Student: What chemical problem does this site on the HTH gntR-type domain-containing protein from Bacteroidota pose?

Tutor: Its helices present a greasy patch bordered by mostly acidic side chains, so a binder must cover hydrocarbon while accommodating charge. All structures and outcomes here are computed, not measured in an assay.

Student: The target is: MANTIKLADKVIYQLQQDISLGKYKPGELIPPEPVLMELFNVGRSTIREAIKTLSNAGILRVQQGAGTFVCSTENNEPLDKRLRRAARMEVTQVRSLLEIEIARLATQFRDDQDISYITAALDDRWQAIQSENYEAAADADIRFHKSIAHASHNSVLADLYQTFTGVIRESFSQREKPHVQQFQQTHQLHADLLNAIKNQDTAAATRVVTQILETNF

The starting 63-residue minibinder is: SREKEIGLEVIEAALSGRETVEELEEYRAQAQEMRDEDPDSPVARLLLRIADFLLEQRSRRDQ

Backbone model:
């Protein structure tokens, strides 16, 4: 019935919010159906449909005689991992906005010394890749992008980017199978970015930065 | 500077994920004041874009 479907969707949403915010933790029992009916001011069929939907989605588990539980990690992706993945997406998008603006300003304000620092970091990155030195490649990759932030000649943006470098470095350390190929596959894009900055080609610089960030995620 | 201080708060909000919609709206209001004072500021423009993005994402979570 249409009214029951709309009410069930509201219950589903609110239960998912309660679980997400920690009111009911993985492995915990949620209130029994009569209590849920009272809490949400809805009928039994509405509660049963909401529980069925969340159970089919792997969020709840009905255990006859014992009640309804929030699923554990053994049968479903853990809630903490889903929340961490969502936060990583926010960090990635914020990083993208920052790096695009930095690249735009770098194309406008860079000088010859800036180009020398960026070039040296790119060369070091390539050398580390050829030596199969993952840690050195990661450090040179970060230095390449820091040098571009410096080339923006905006000390606030450079300082804000410096705050982000720790998060970037940690993301490299959290990869399950770290290998220099992860840096090698974007080498041409990094070279293209340097060339776009040299040539003061803002459209190319912002496009290439976006491509680098998309490849890494 | 004020731009650096507000910028650090906005960046920390992205990294922590814990700020409420109301706290993010205050950061956005401060970024808007900076843009009103200096319409050409690349920092103010950037911080507004970041705050708007975070507000959209966090409003969905808080509902």
């Amino acid at each position: 019935m249409a009214n029951t479907i709309k009410l069930a969707d509201k219950v589903i949403y609110q239960l998912q919010q309660d679980i997400s915010l920690g009111k009911y933790k993985p492995g915990e029992l949620i209130p029994p159906e009569p209590v849920l009916m009272e809490l949400f001011n809805v009928g039994r069929s509405t509660i049963r449909e909401a529980i069925k939907t969340l159970s089919n989605a792997g969020i709840l588990r009905v255990q006859q005689g014992a009640g309804t539980f929030v699923c554990s990690t053994e049968n479903n992706e853990p809630l903490d991992k889903r929340l961490r993945r969502a936060a990583r997406m926010e960090v990635t998008q914020v990083r993208s906005l920052l790096e695009i603006e930095i690249a735009r300003l770098a194309t406008q304000f860079r000088d010859d010394q800036d180009i020398s620092y960026i070039t040296a970091a790119l060369d070091d990155r390539w050398q580390a890749i050829q030596s199969e030195n993952y840690e050195a490649a990661a450090d040179a990759d970060i230095r390449f992008h820091k040098s571009i932030a410096h080339a923006s000649h905006n000390s606030v943006l450079a300082d804000l980017y410096q705050t982000f470098t720790g998060v970037i470095r940690e993301s490299f350390s959290q990869r399950e199978k770290p290998h220099v190929q992860q840096f090698q596959q974007t080498h041409q894009l990094h070279a293209d970015l340097l060339n776009a900055i040299k040539n003061q080609d803002t459209a190319a610089a912002t496009r290439v930065v976006t491509q680098i960030l998309e490849t890494n995620f | 500077s004020r731009e650096k201080e507000i910028g650090l708060e906005v960046i920390e909000a992205a990294l922590s994920g814990r700020e409420t919609v109301e706290e993010l709206e205050e950061y956005r209001a401060q970024a808007q004041e900076m843009r009103d004072e200096d319409p050409d500021s690349p920092v103010a423009r950037l911080l507004l874009r970041i705050a708007d993005f975070l507000l959209e994402q966090r409003s969905r979570r808080d509902q």

How do they meet?

Tutor: Binder helix 1 lies along the target stretch from V156 to V167, and helix 3 along E90 to L105. Every swap is in the binder, and each mutant is built on and compared with the incumbent, the best design so far.

Student: How does L15W compare with the starting design?

Tutor: It probably underperforms. In helix 1, L15 touches the target's V91, F164 and V167. Tryptophan loses F164, the binder shifts, and its E3 leaves target V156. The large ring seems to fit poorly.

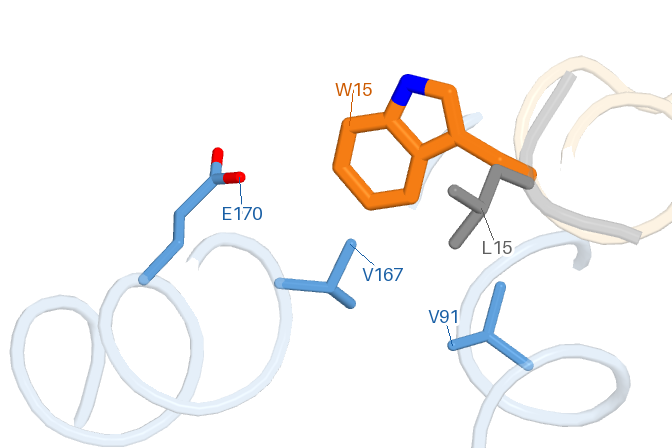
L15W near target V91, V167 and E170, with the old side chain gray, the new one orange and target residues blue. Only one of the repeated predictions is pictured each time, with dashes for its possible hydrogen bonds; only those that persist from model to model count as bonds in the text.

Student: Should we expect K4V+A14S to improve the binder?

Tutor: No, expect a steep decline. In helix 1, K4 forms a salt bridge with target D159, and A14 rests on target V94. The mutant has no reliable placement. Either losing the charge or putting a hydroxyl against hydrocarbon could be responsible.

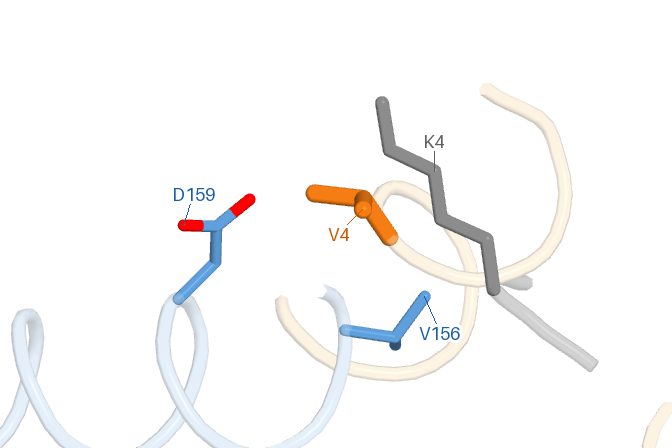
K4V beside target V156 and D159.

Student: Does A14E gain affinity?

Tutor: No, predicted affinity falls sharply, and no dependable pose emerges. A longer, charged side chain presumably suits neither greasy target V94 nor acidic target E90 nearby.

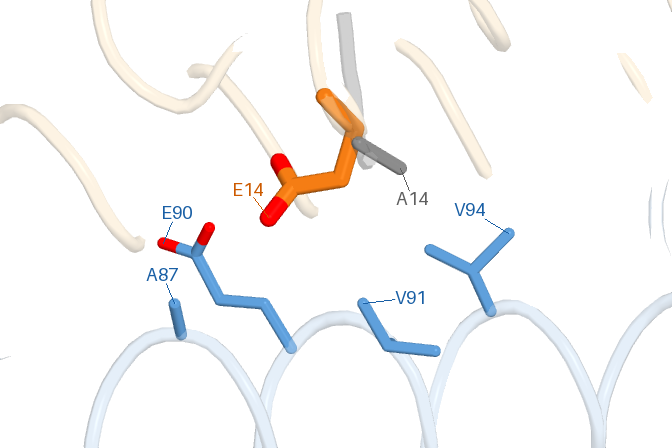
A14E, laid onto the earlier pose, near target E90, V91 and V94.

Student: Does I11L affect binding?

Tutor: It seems to: predicted binding improves. This helix 1 residue keeps target F164 and adds L160 as the pose shifts. Leucine branches farther from the backbone, which may fit better between them. This mutant becomes the incumbent.

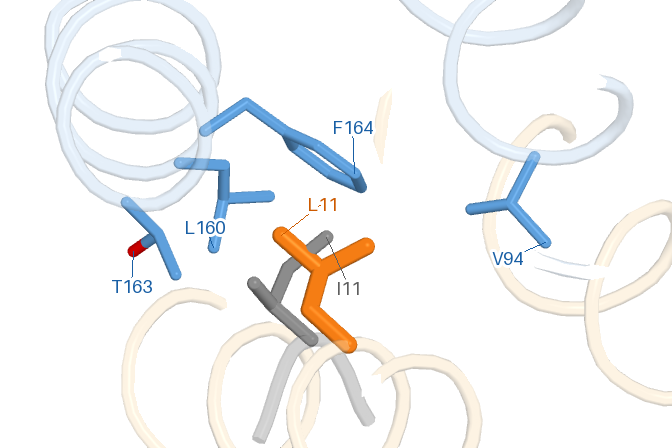
I11L among target V94, L160, T163 and F164.

Student: How does A14Y+I50F compare?

Tutor: It probably underperforms by far, with no trustworthy pose. Binder A14 and helix 3's I50 both meet target V94, and I50 also meets L97. Aromatic rings may crowd this spot, though neither swap can be blamed alone.

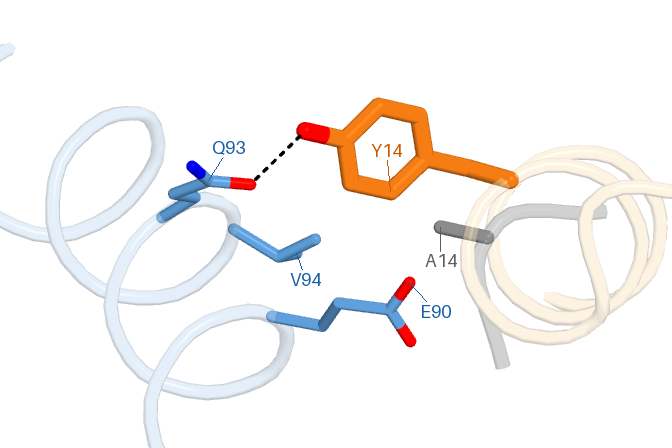
A14Y near target E90, Q93 and V94.

Student: Would V43A+Q57F be an improvement?

Tutor: No, expect a large decline. In helix 3, alanine keeps target V156 but loses L157, while phenylalanine replaces glutamine against target E90. Binder L11 gains target T163 and binder L46 gains target E101, yet lost hydrophobic cover or a greasy ring beside an acid may outweigh that.

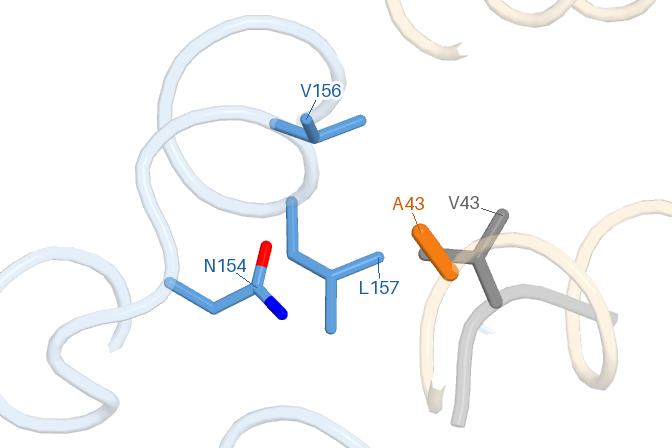
V43A beside target N154, V156 and L157.

Student: Does F53L+Q57K raise affinity?

Tutor: No, it greatly reduces predicted affinity. Helix 3's F53 spans target E90, Q93 and V94, whereas leucine reaches only Q93. Lysine stays against E90 and adds a hydrogen bond to Q93. Losing the ring's coverage is a plausible cause, but the swaps are not separated.

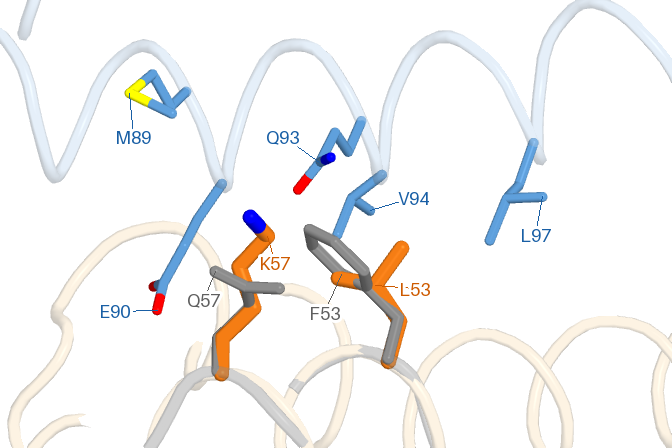
F53L+Q57K near target E90, Q93, V94 and L97.

Student: Does R61K change binding?

Tutor: It seems to: modelled binding weakens greatly. Near the end of helix 3, arginine forms a salt bridge with target E90, which lysine only grazes. Both are positive, so arginine's reach and broad guanidinium group likely matter.

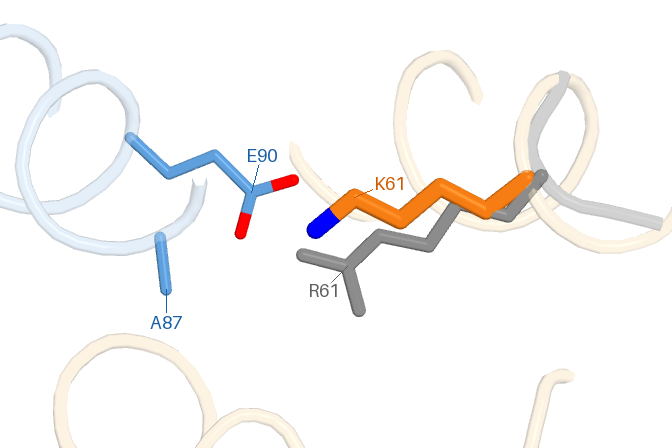
R61K near target A87 and E90.

Student: How does K4R measure up?

Tutor: It probably matches the incumbent, which stays. Arginine preserves the contact and salt bridge with target D159, so either base appears to serve. The pose shifts and binder R61 meets target Y13, without evident benefit.

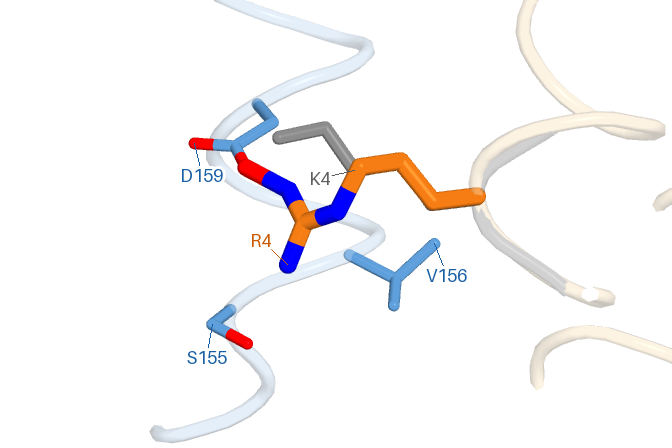
K4R beside target S155, V156 and D159.

Student: Should L11Y help?

Tutor: No, expect a severe decline. Leucine nestles against target L160 and F164, but the tyrosine mutant cannot be placed with confidence. A rigid ring with a hydroxyl may be too large and polar here.

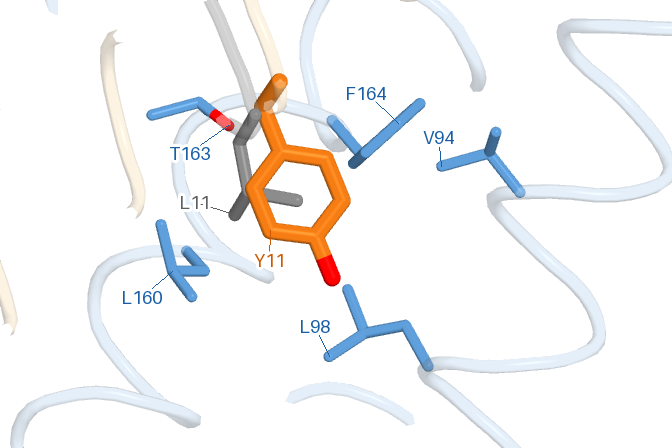
L11Y among target V94, L98, L160 and F164.

Student: Is L11F a gain in affinity?

Tutor: No, predicted affinity drops, though less than with tyrosine. Phenylalanine keeps target L160 and F164 and adds V94 and L98, but the binder shifts. Touching more need not mean fitting better: the ring may push the helix from its preferred position.

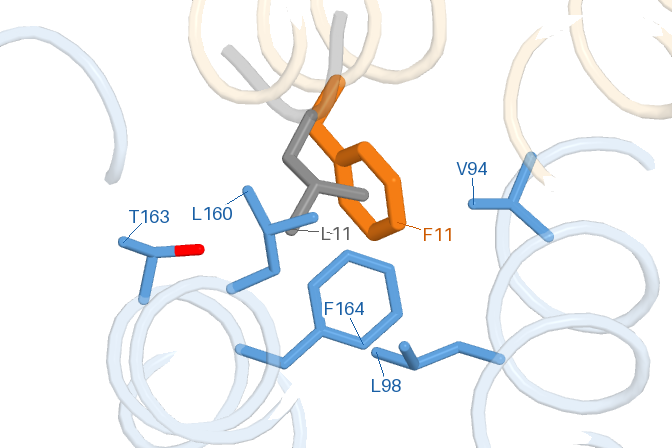
L11F among target V94, L98, L160 and F164.

Student: Does L15I+L46V alter binding?

Tutor: It seems to: computed binding improves. Isoleucine gives up target V91 but holds F164 and V167. In helix 3, valine keeps target L97 and L98 and adds E101, while binder I50 gains L98. Compact, branched side chains may let the helices settle closer, though the credit belongs to the pair. Both swaps join I11L in the incumbent.

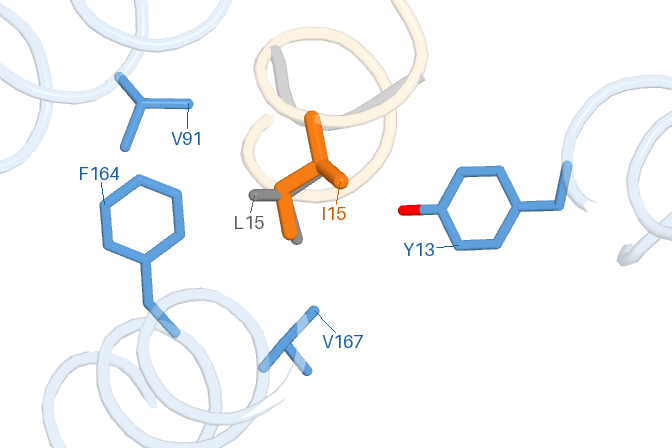
L15I near target V91, F164 and V167.

Student: How does R60K fare?

Tutor: It probably matches the incumbent and is not kept. Neither side chain at this helix 3 position makes lasting contact with the target.

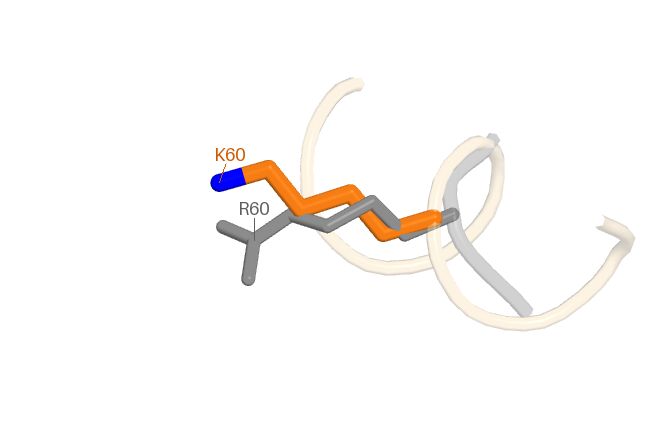
R60K, with no target residue close enough to draw.

Student: Should we expect better from R58Y?

Tutor: No, expect a decline. Helix 3's R58 also forms a salt bridge with target E90. Neutral tyrosine cannot replace that pairing and makes no persistent contact with the target.

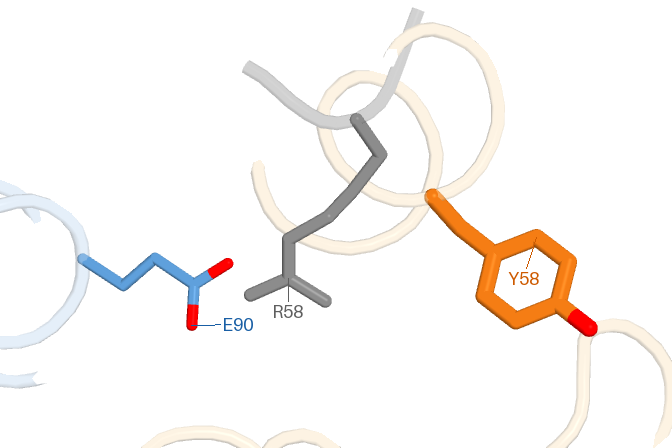
R58Y near target E90.

Student: Does E25R increase affinity?

Tutor: No, predicted affinity is about unchanged, so the incumbent stays. The pose shifts, but neither residue at this helix 2 position engages the target, which may be why reversing the charge matters little.

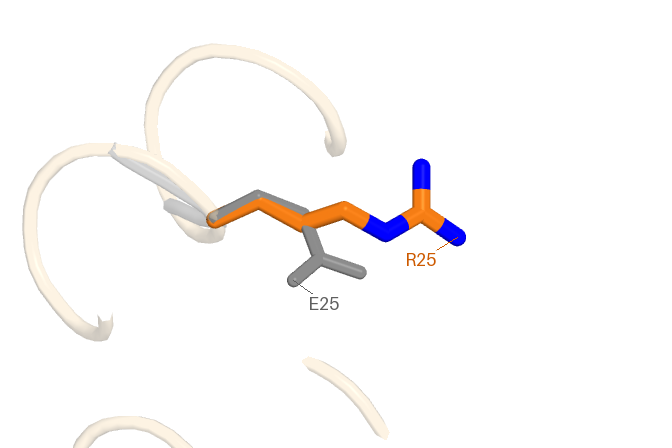
E25R, with no target residue close enough to draw.

Student: Does R49I+R61E affect binding?

Tutor: It seems to: predicted binding weakens sharply. In helix 3, isoleucine retains R49's contact with target L97, but glutamate replaces the salt bridge to target E90 with like charges side by side. The pose shifts, binder P42 loses target E101, and binder V46 loses L97. Given R61K, I suspect position 61, although R49I may contribute.

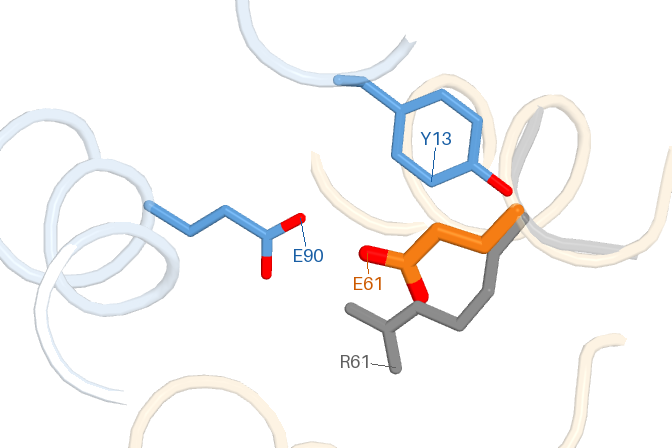
R61E near target Y13 and E90.

Student: How does G7Y+F53R compare with the incumbent?

Tutor: It probably underperforms by a wide margin, and no credible pose appears. Helix 1's G7 just brushes target L160, perhaps leaving little room for tyrosine. Arginine replaces the ring covering target E90, Q93 and V94, bringing charge near hydrocarbon. Either could be the trouble.

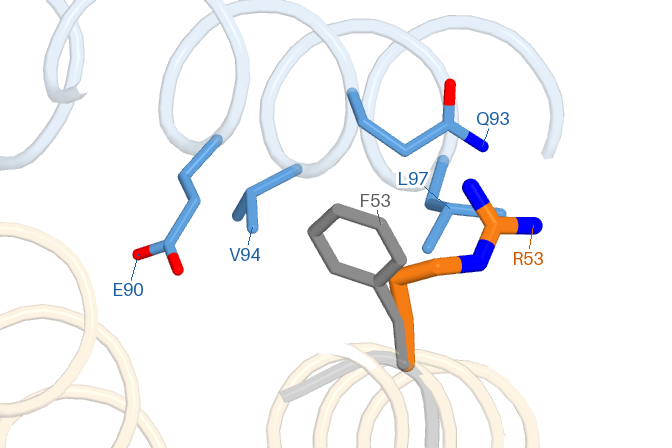
F53R, laid onto the earlier pose, near target E90, Q93, V94 and L97.

Student: Which design is best overall?

Tutor: The one carrying I11L+L15I+L46V. It is predicted to bind far better than the start, with a confidently modelled interface.

Its sequence is: SREKEIGLEVLEAAISGRETVEELEEYRAQAQEMRDEDPDSPVARVLLRIADFLLEQRSRRDQ

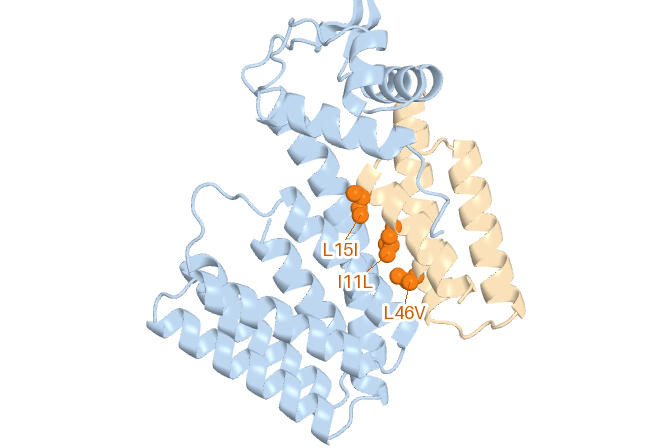
The final complex, with the target pale blue, the binder pale orange and side chains that differ from the start as orange spheres.

Student: What does this target want from a binder?

Tutor: The predictions favor a closely fitted aliphatic center. That means binder L11 against target L160 and F164, with L8 alongside, and binder I15 with V46, supported only as a pair, against target F164, V167, L97 and L98. They favor leaving binder A14 small and nonpolar against target V94. Keeping binder G7, V43, I50 and F53 also looks prudent, though that evidence comes from double swaps.

At the rim, they favor positive partners for the target's acids: binder R58 and specifically arginine at 61 for E90, and lysine or arginine at 4 for D159. Binder R45 pairs with target E101 but is never varied, while binder positions 25 and 60 seem tolerant. The predictions argue against aromatic rings at binder positions 11 and 15, an acid at 14, and giving up either salt bridge to target E90.